# Reading an antibody interface on HcpA, side chain by side chain

The target is beta-lactamase HcpA, represented here by a sequence that may cover only part of the protein: MYRTGKGIKQDDFKAVKFYQKACDLKSGSGCFNLGIMYRTGKGIKQDDFKAVKFYQKACDLKSGSGCVNLGFMYELARALNKMILKQ

The binder is an antibody Fv, which starts from these heavy and light chains: VH: QVQLVQSGAEVRKPGASVTVSCKTSGYTFTTSQFVWVRQAPGQGLEWMGVILQLINKRYFAQKFKGRVTLTRDTSTSTVFMELSSLRSDDTAIYYCARIGAGTRGGVFVPLFSFWGQGTLVTVSS VL: DIVMTQSPLSLPVTPGEAASISCRSSQSLLDAYGNSLLDWYLQKPGQSPQLLIYLASNRFTGVPHRFSGSGSGTEFTLKISRVEAEDVGVYYCMQHASGFTFGQGTKVEIK

The two are predicted to dock like this:
Amino acid sequence: MYRTGKGIKQDDFKAVKFYQKACDLKSGSGCFNLGIMYRTGKGIKQDDFKAVKFYQKACDLKSGSGCVNLGFMYELARALNKMILKQ
Amino acid sequence: QVQLVQSGAEVRKPGASVTVSCKTSGYTFTTSQFVWVRQAPGQGLEWMGVILQLINKRYFAQKFKGRVTLTRDTSTSTVFMELSSLRSDDTAIYYCARIGAGTRGGVFVPLFSFWGQGTLVTVSS
Amino acid sequence: DIVMTQSPLSLPVTPGEAASISCRSSQSLLDAYGNSLLDWYLQKPGQSPQLLIYLASNRFTGVPHRFSGSGSGTEFTLKISRVEAEDVGVYYCMQHASGFTFGQGTKVEIK
């Protein structure tokens, strides 16, 4: 699979579909990789809420990176809320 | 600067339980993530479990599921690992580590970058 | 359940010479971004482990340039271009694609 940084490519779109199927079949790595696609906006519209959802599924399915990314997404969200409130 | 200070060495008999503490400073405790890793004498490193504090979630290696309890006390910035139904092959040095965040392409990388000094637990009759 | 296999398990070296440590995983460690979810740790005698390399090839802060990591997917190598006395210890690879699994360790010691 290739990413070129030139917006949504057919290969990235196919990768998202593959990871969606793998995650539906209870693959922890599939869910984690789908979370990455949402986090980065590769092959699908960027959406941090969806990224968190799929990192949660990945962590529940024992993906180590899924667990860590889930935790740090919440840490990031709380830090950003503090900055906004100080303004 | 992050510091993790663990409780002292413990001796237990088979069938007992042990609790190892890991006191943290230099970082916001309630948002931190911690991992527990052990090392039997002359052996390699073995992951036991992780605690994700902001979402109050804990995940364990299959080998330890049912025997390991991870708890915390936010008033003292301390995490605890309790291992129950001890066996002689549970003799090991037990480490806590705070999981730091690296990033690559906007994705977080788990960095076990801050470790406690280790706690020797000896299980003998 | 990903099995991590290191070789050699013992590596006596002469100071100033290169050292090479291999790590193999039973499954691909590639993520969707193209990163390999594989890190390297050093445990010096009597010390806690310390992070050297993350995501196969990235040196952690403060790690000397004589340490380099390479590989992708299932095959990984840590190289020390010129071994120094302070590099003695046990080197571990660790995967974080499924749980967290360390290799058996490679003990590097001075001959």

Residues are numbered sequentially along each chain, not by an antibody scheme. The site is mostly helical. The heavy chain lies mainly along target C67 to R78, while the light chain meets target F32 to T40 and the turn at K62 to S65.

Nothing here is measured in a lab: both the structures and the outcomes are computed. Each round changes the best design so far, called the parent.

## CDR-H3 and its neighbours

What does heavy A101K/light D31E do for binding? It is predicted to improve it. The lysine keeps alanine's contact with target F72 and reaches far enough to form a salt bridge with target E75. Light E31 rests on target I36, as the aspartate does. The new charge pair is the likelier contributor, though the changes are not tested apart. This variant becomes the parent.

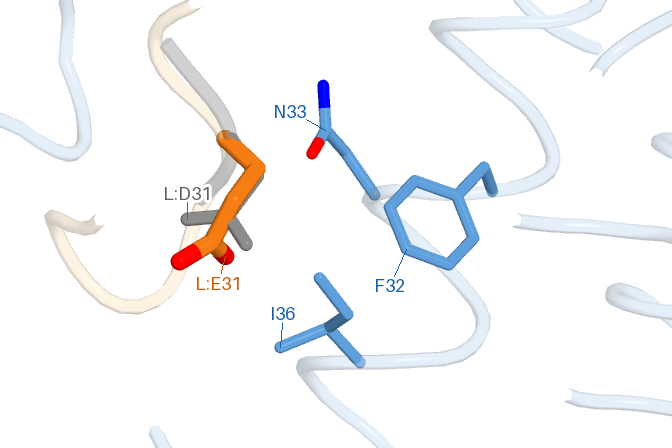
Light D31E beside target F32, N33 and I36, with the old side chain gray, the new one orange and target residues blue. The close-ups each come from a single predicted structure, whose polar contacts are dashed; the description keeps to bonds found in a majority of the models.

Which binds more tightly, heavy K101E/light Y33D or the parent? The parent, by a wide predicted margin. The variant cannot be placed reliably, so its contacts are unknown. An acid replacing the lysine would plausibly repel target E75, and the other change removes a ring that lies against target T40.

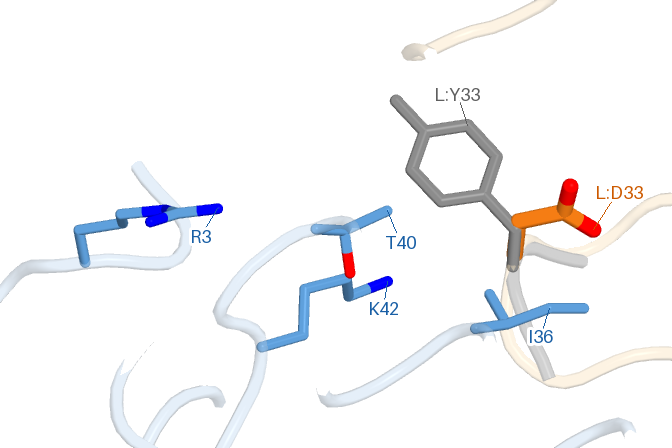
Light Y33D with target I36, T40 and K42.

Is heavy L52M/K101W positive, negative or neutral for affinity? Strongly negative, the prediction says, with no dependable binding arrangement. In the parent, heavy L52 touches target C67. Methionine might fit there less well, and tryptophan cannot reproduce lysine's salt bridge to target E75.

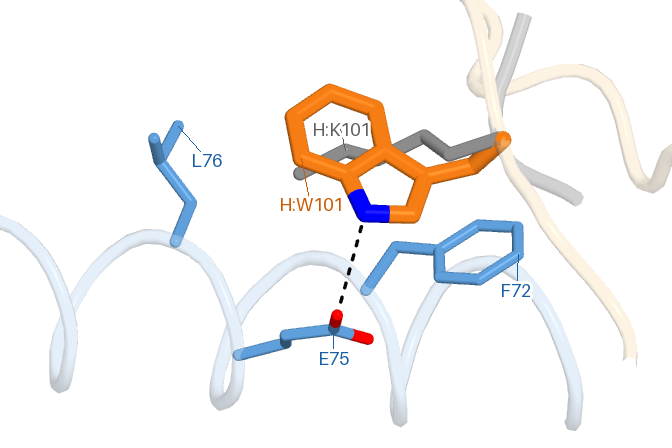
Heavy K101W with target F72, E75 and L76.

How does heavy G105P/light A97I affect binding? It sharply impairs it in the model. Light I97 keeps the backbone hydrogen bond to target S63. Heavy G105 only grazes target T40, but in the variant its neighbours G106 and V107 let go of target R39 and I36. Proline may deny the loop a shape that glycine allows.

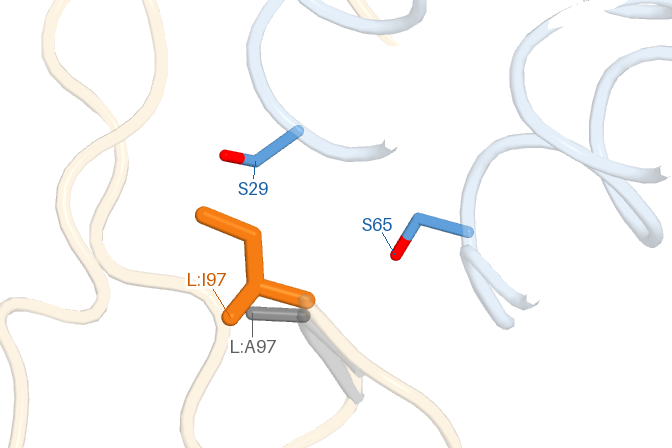
Light A97I near target S29 and S65.

Between heavy Q33Y/F108H and the parent, which holds the target better? The parent is expected to, by far, and the variant finds no convincing position. Tyrosine may crowd the spot where heavy Q33 meets target V68. Histidine is a more polar stand-in for heavy F108, which lies against target R39, F72 and M73.

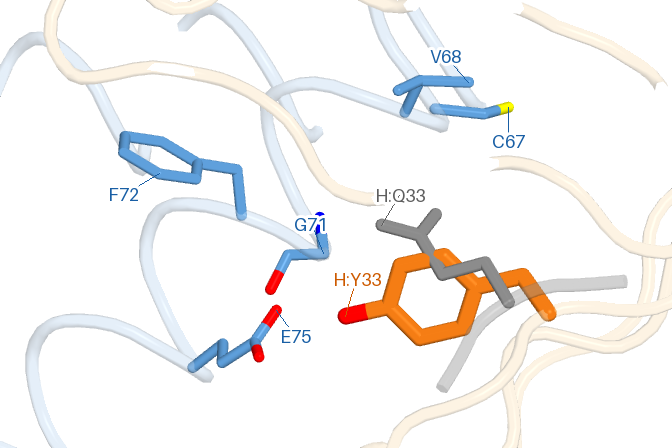
Heavy Q33Y among target V68, G71 and F72.

How does heavy G106L/V109I rate for affinity? Positive, as computed. Heavy L106 retains the backbone hydrogen bond to target R39 and adds side-chain packing against target R39 and T40, which glycine cannot offer. Heavy position 109 only brushes target F72 either way. Elsewhere, heavy Y59 regains a hydrogen bond to target D60, and heavy I99 returns to target F72. Leucine looks like the main contributor, but that is an inference. Both changes carry forward.

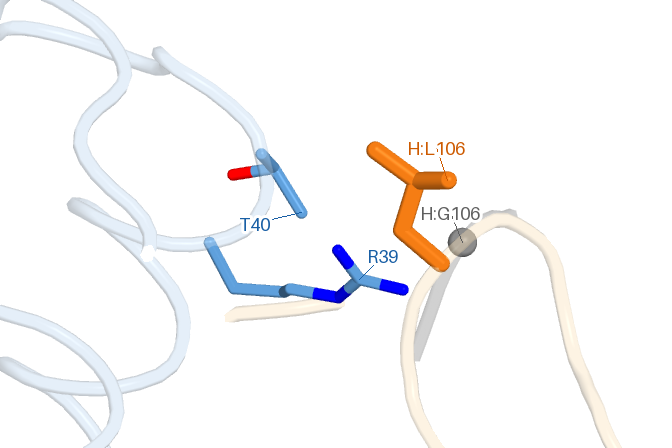
Heavy G106L beside target R39 and T40.

## CDR-H2 and the light-chain loops

What happens to binding with heavy L52Q/light A32D? Predicted binding falls steeply. Glutamine trades nonpolar packing on target C67 for a hydrogen bond to its backbone. Light A32 nestles against target Y19, N33 and I36; aspartate hydrogen bonds to Y19 but loses the other contacts and approaches target D12. Repulsion and the cost of burying polar groups may outweigh the new bonds.

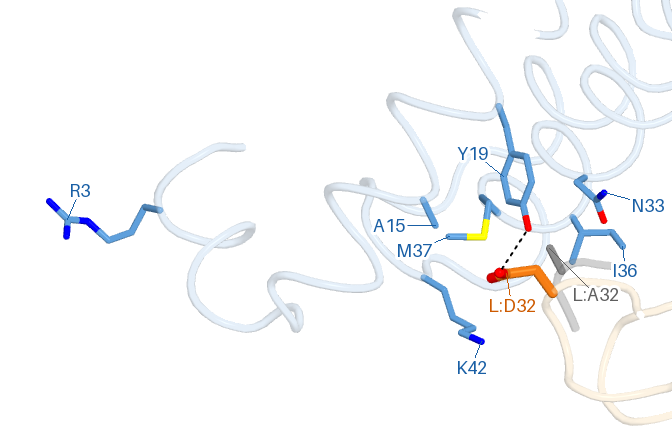
Light A32D among target Y19, N33, I36 and M37.

Is light A32S/F100Q or the parent the tighter binder? The model strongly prefers the parent. Serine adds a hydrogen bond to the backbone of target N33 and shifts from target I36 to M37. Glutamine hardly reaches target G64, which the phenylalanine covers. Glycine leaves an open patch on a helix, and a flat ring probably suits it.

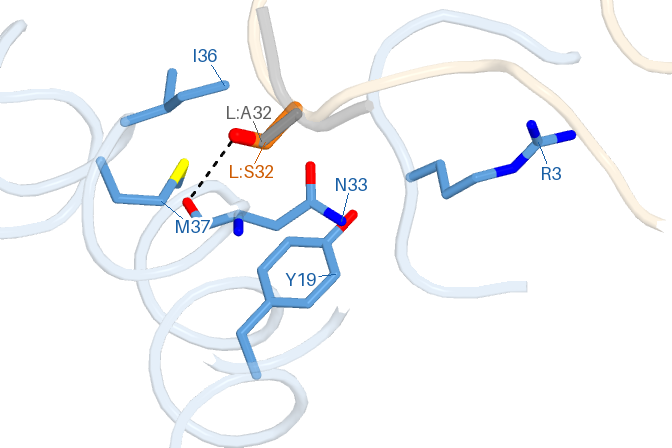
Light A32S with target Y19, N33, I36 and M37.

Does heavy T31R/light F100K count as a gain, a loss or neither? A large loss in predicted affinity. Arginine stays against target E75 without forming a salt bridge, and gives up threonine's contact with target R78. Light K100 leaves target G64 and finds no lasting partner. Heavy L54 also slips off target Y74, suggesting a wider disturbance.

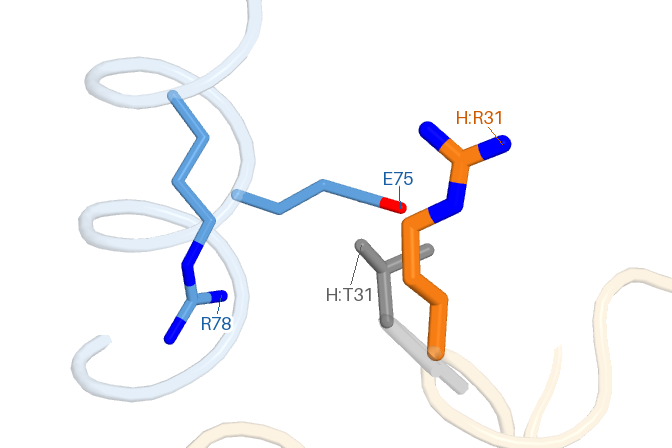
Heavy T31R beside target E75 and R78.

What is the effect of heavy Y59I/light E31M? Modelled binding improves. Isoleucine keeps tyrosine's contact with target C67 but releases target C59 and D60. Heavy K57 takes over both, forming a salt bridge with the aspartate. Light M31 touches target F32 and I36 just as glutamate does, and an uncharged side chain plausibly suits that greasy surface better. Either change could drive the gain, and both enter the parent.

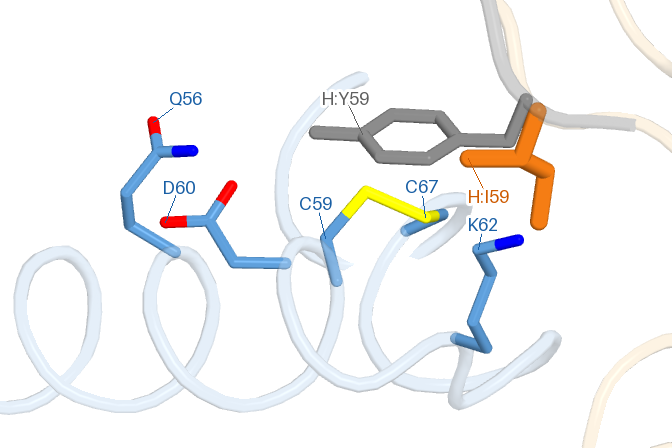
Heavy Y59I with target C59, D60 and C67.

Set heavy L54Y/light F100L against the parent: which binds more tightly? The parent, with a large computed lead. Tyrosine meets the same target residues as leucine, Y74, E75 and R78, while light L100 loses hold of target G64. Being hydrophobic may not be enough to replace that phenylalanine.

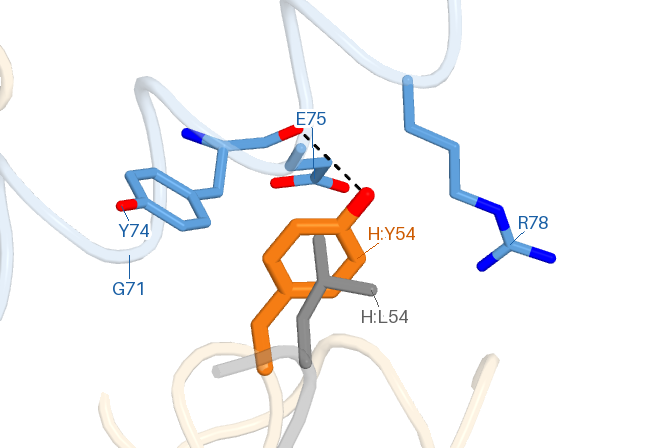
Heavy L54Y against target Y74, E75 and R78.

## The helix around target F72

Is heavy K101R/F108Y favorable, unfavorable or neutral? Very unfavorable for predicted affinity. Arginine keeps the charge, yet loses both the salt bridge to target E75 and the packing on target F72. Heavy Y108 leaves target N69, F72 and M73 for F32, perhaps because its hydroxyl fits poorly in the original spot.

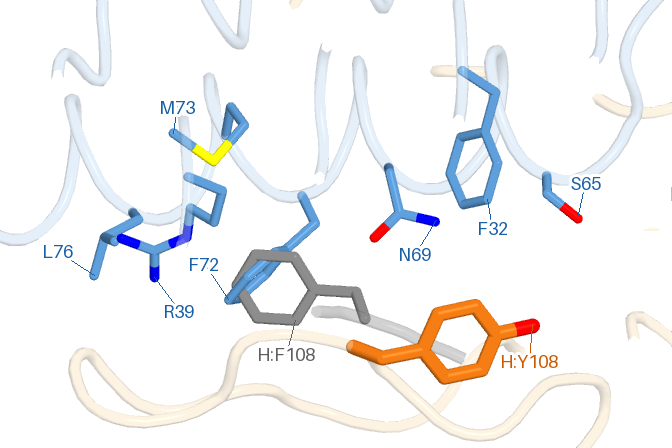
Heavy F108Y with target F32, N69, F72 and M73.

What does heavy I55V/F108Y do to binding? It is expected to weaken it greatly. Valine preserves isoleucine's contacts with target L70 and Y74, but heavy Y108 makes no stable contact. The tyrosine is displaced alongside either partner change, making it the main suspect.

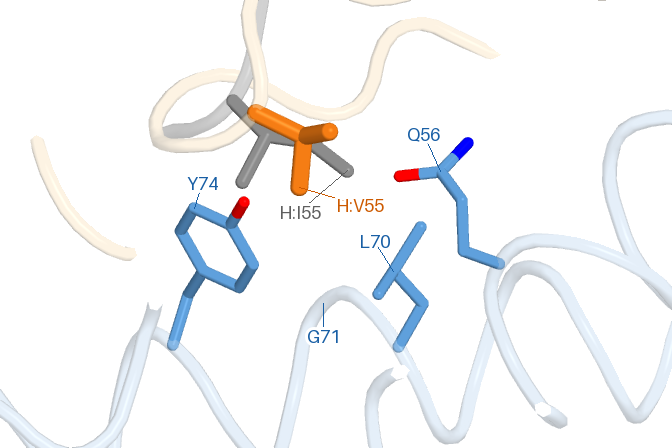
Heavy I55V near target L70 and Y74.

Which has the firmer grip, heavy L54H/K101W or the parent? The parent, by a long way in the model. Histidine gains a backbone hydrogen bond to target R78 but loses leucine's packing on target Y74. Tryptophan covers target V68 and F72 without the salt bridge, and heavy F108 no longer packs against target N69 and M73, possibly through crowding.

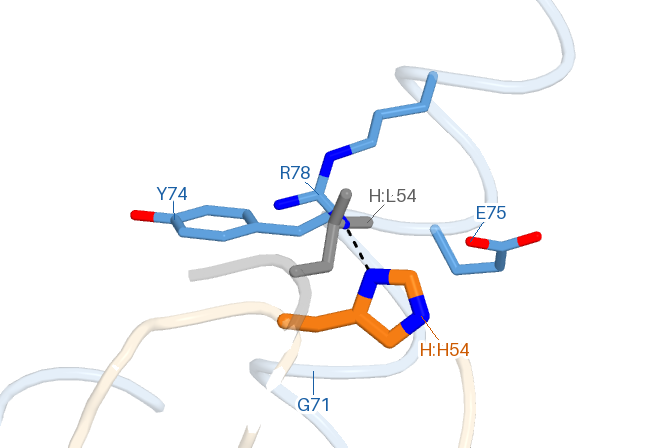
Heavy L54H with target G71, Y74, E75 and R78.

## The helix around target I36, and CDR-L3

Where does heavy V107L/light A97G land for affinity? On the negative side, by prediction. Leucine still touches target I36, and glycine keeps the backbone hydrogen bond to target S63. Heavy F108 loses its packing on target N69, but the contacts offer no clear explanation.

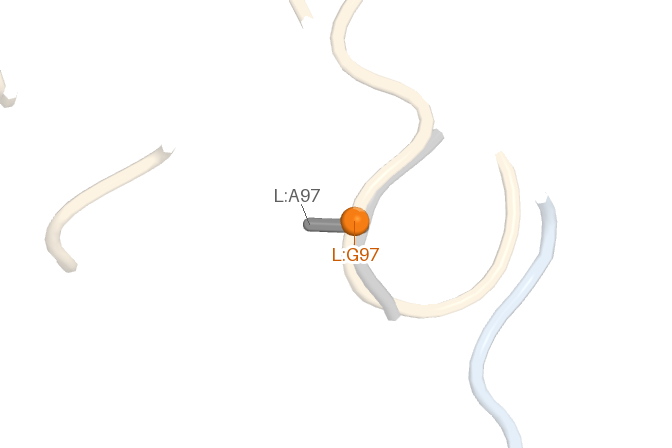
Light A97G, with no target residue close enough to be drawn.

How does binding respond to heavy K101L/light A32V? It weakens in the model. Valine keeps alanine's contacts and adds target M37. Leucine stays on target F72 but cannot pair with target E75, so the missing salt bridge is the likelier cause.

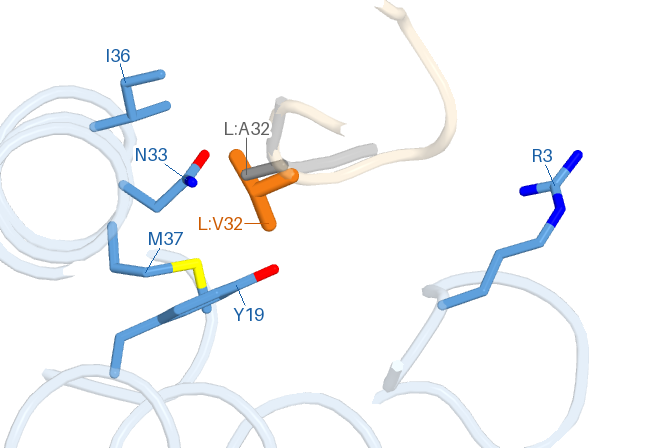
Light A32V among target Y19, N33, I36 and M37.

Does heavy L106G/light S98T or the parent bind better? The parent is predicted to bind far better. Glycine keeps the backbone hydrogen bond to target R39 but surrenders the packing on target R39 and T40. Light position 98 only skims target K62 to G64 in both designs, which again points to the leucine side chain.

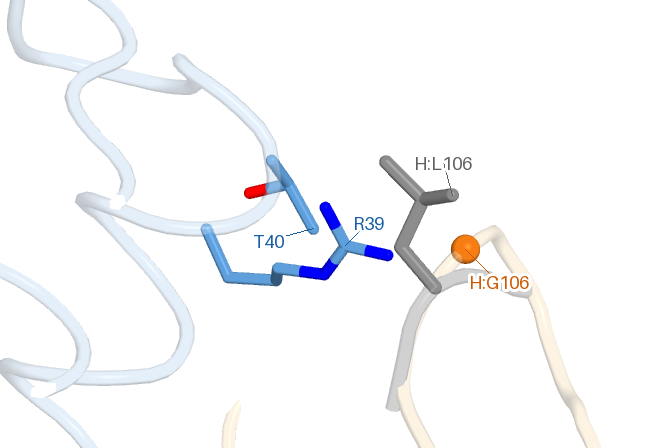
Heavy L106G beside target R39 and T40.

Is heavy P110A/light Y33I a plus, a minus or neither? Most likely neither, as computed affinity is about the same. Alanine still meets target V68. Isoleucine gives up tyrosine's hydrogen bond to target T40 and most of its packing on target I36, M37, T40 and K42. Those contacts may be worth little, or the changes may offset each other. The parent stays.

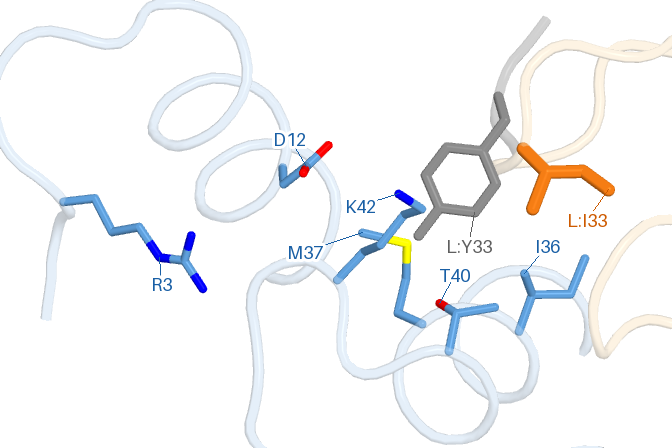
Light Y33I with target I36, M37, T40 and K42.

## The whole interface

The best design carries heavy Y59I/A101K/G106L/V109I and light D31M, reached by way of glutamate. Its interface is modelled with confidence, and it is predicted to bind far better than the start.

Its chains are: VH: QVQLVQSGAEVRKPGASVTVSCKTSGYTFTTSQFVWVRQAPGQGLEWMGVILQLINKRIFAQKFKGRVTLTRDTSTSTVFMELSSLRSDDTAIYYCARIGKGTRGLVFIPLFSFWGQGTLVTVSS VL: DIVMTQSPLSLPVTPGEAASISCRSSQSLLMAYGNSLLDWYLQKPGQSPQLLIYLASNRFTGVPHRFSGSGSGTEFTLKISRVEAEDVGVYYCMQHASGFTFGQGTKVEIK

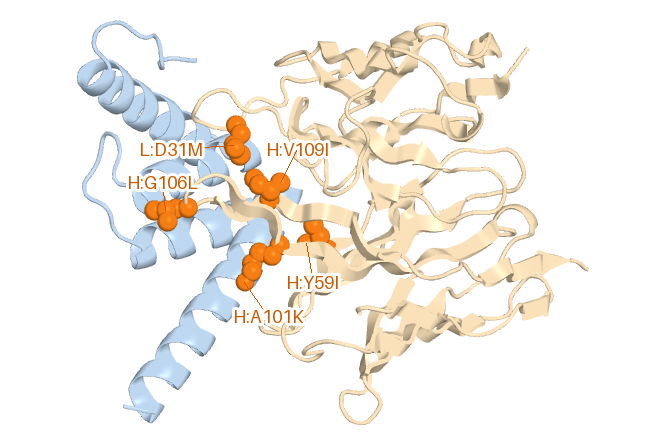
The final complex, with the target pale blue, the binder pale orange and side chains that differ from the start as orange spheres.

What does HcpA want from a binder? Changes come in pairs throughout, so preferences at single positions are inferred. The predictions favor nonpolar packing flanked by well-placed charges. Phenylalanine at heavy 108 lies on target N69, F72 and M73, and phenylalanine at light 100 covers target G64. Lysine at heavy 101 spans target F72 and E75, while heavy K57 pairs with target D60.

Around these, the predictions favor leucine at heavy 106 against target R39 and T40, methionine at light 31 on target F32 and I36, and a small alanine at light 32. Aliphatic side chains at heavy 52, 54, 55 and 59 line the helix from target C67 onward, and the CDR-L3 backbone hydrogen bonds to the target's turn at K62 to S65.

The predictions argue against acids at heavy 101 or light 32, proline at heavy 105, and stripping the side chain from heavy 106. They also favor leaving both phenylalanines alone: every variant that replaces either one fares far worse, even when the substitute is as similar as tyrosine.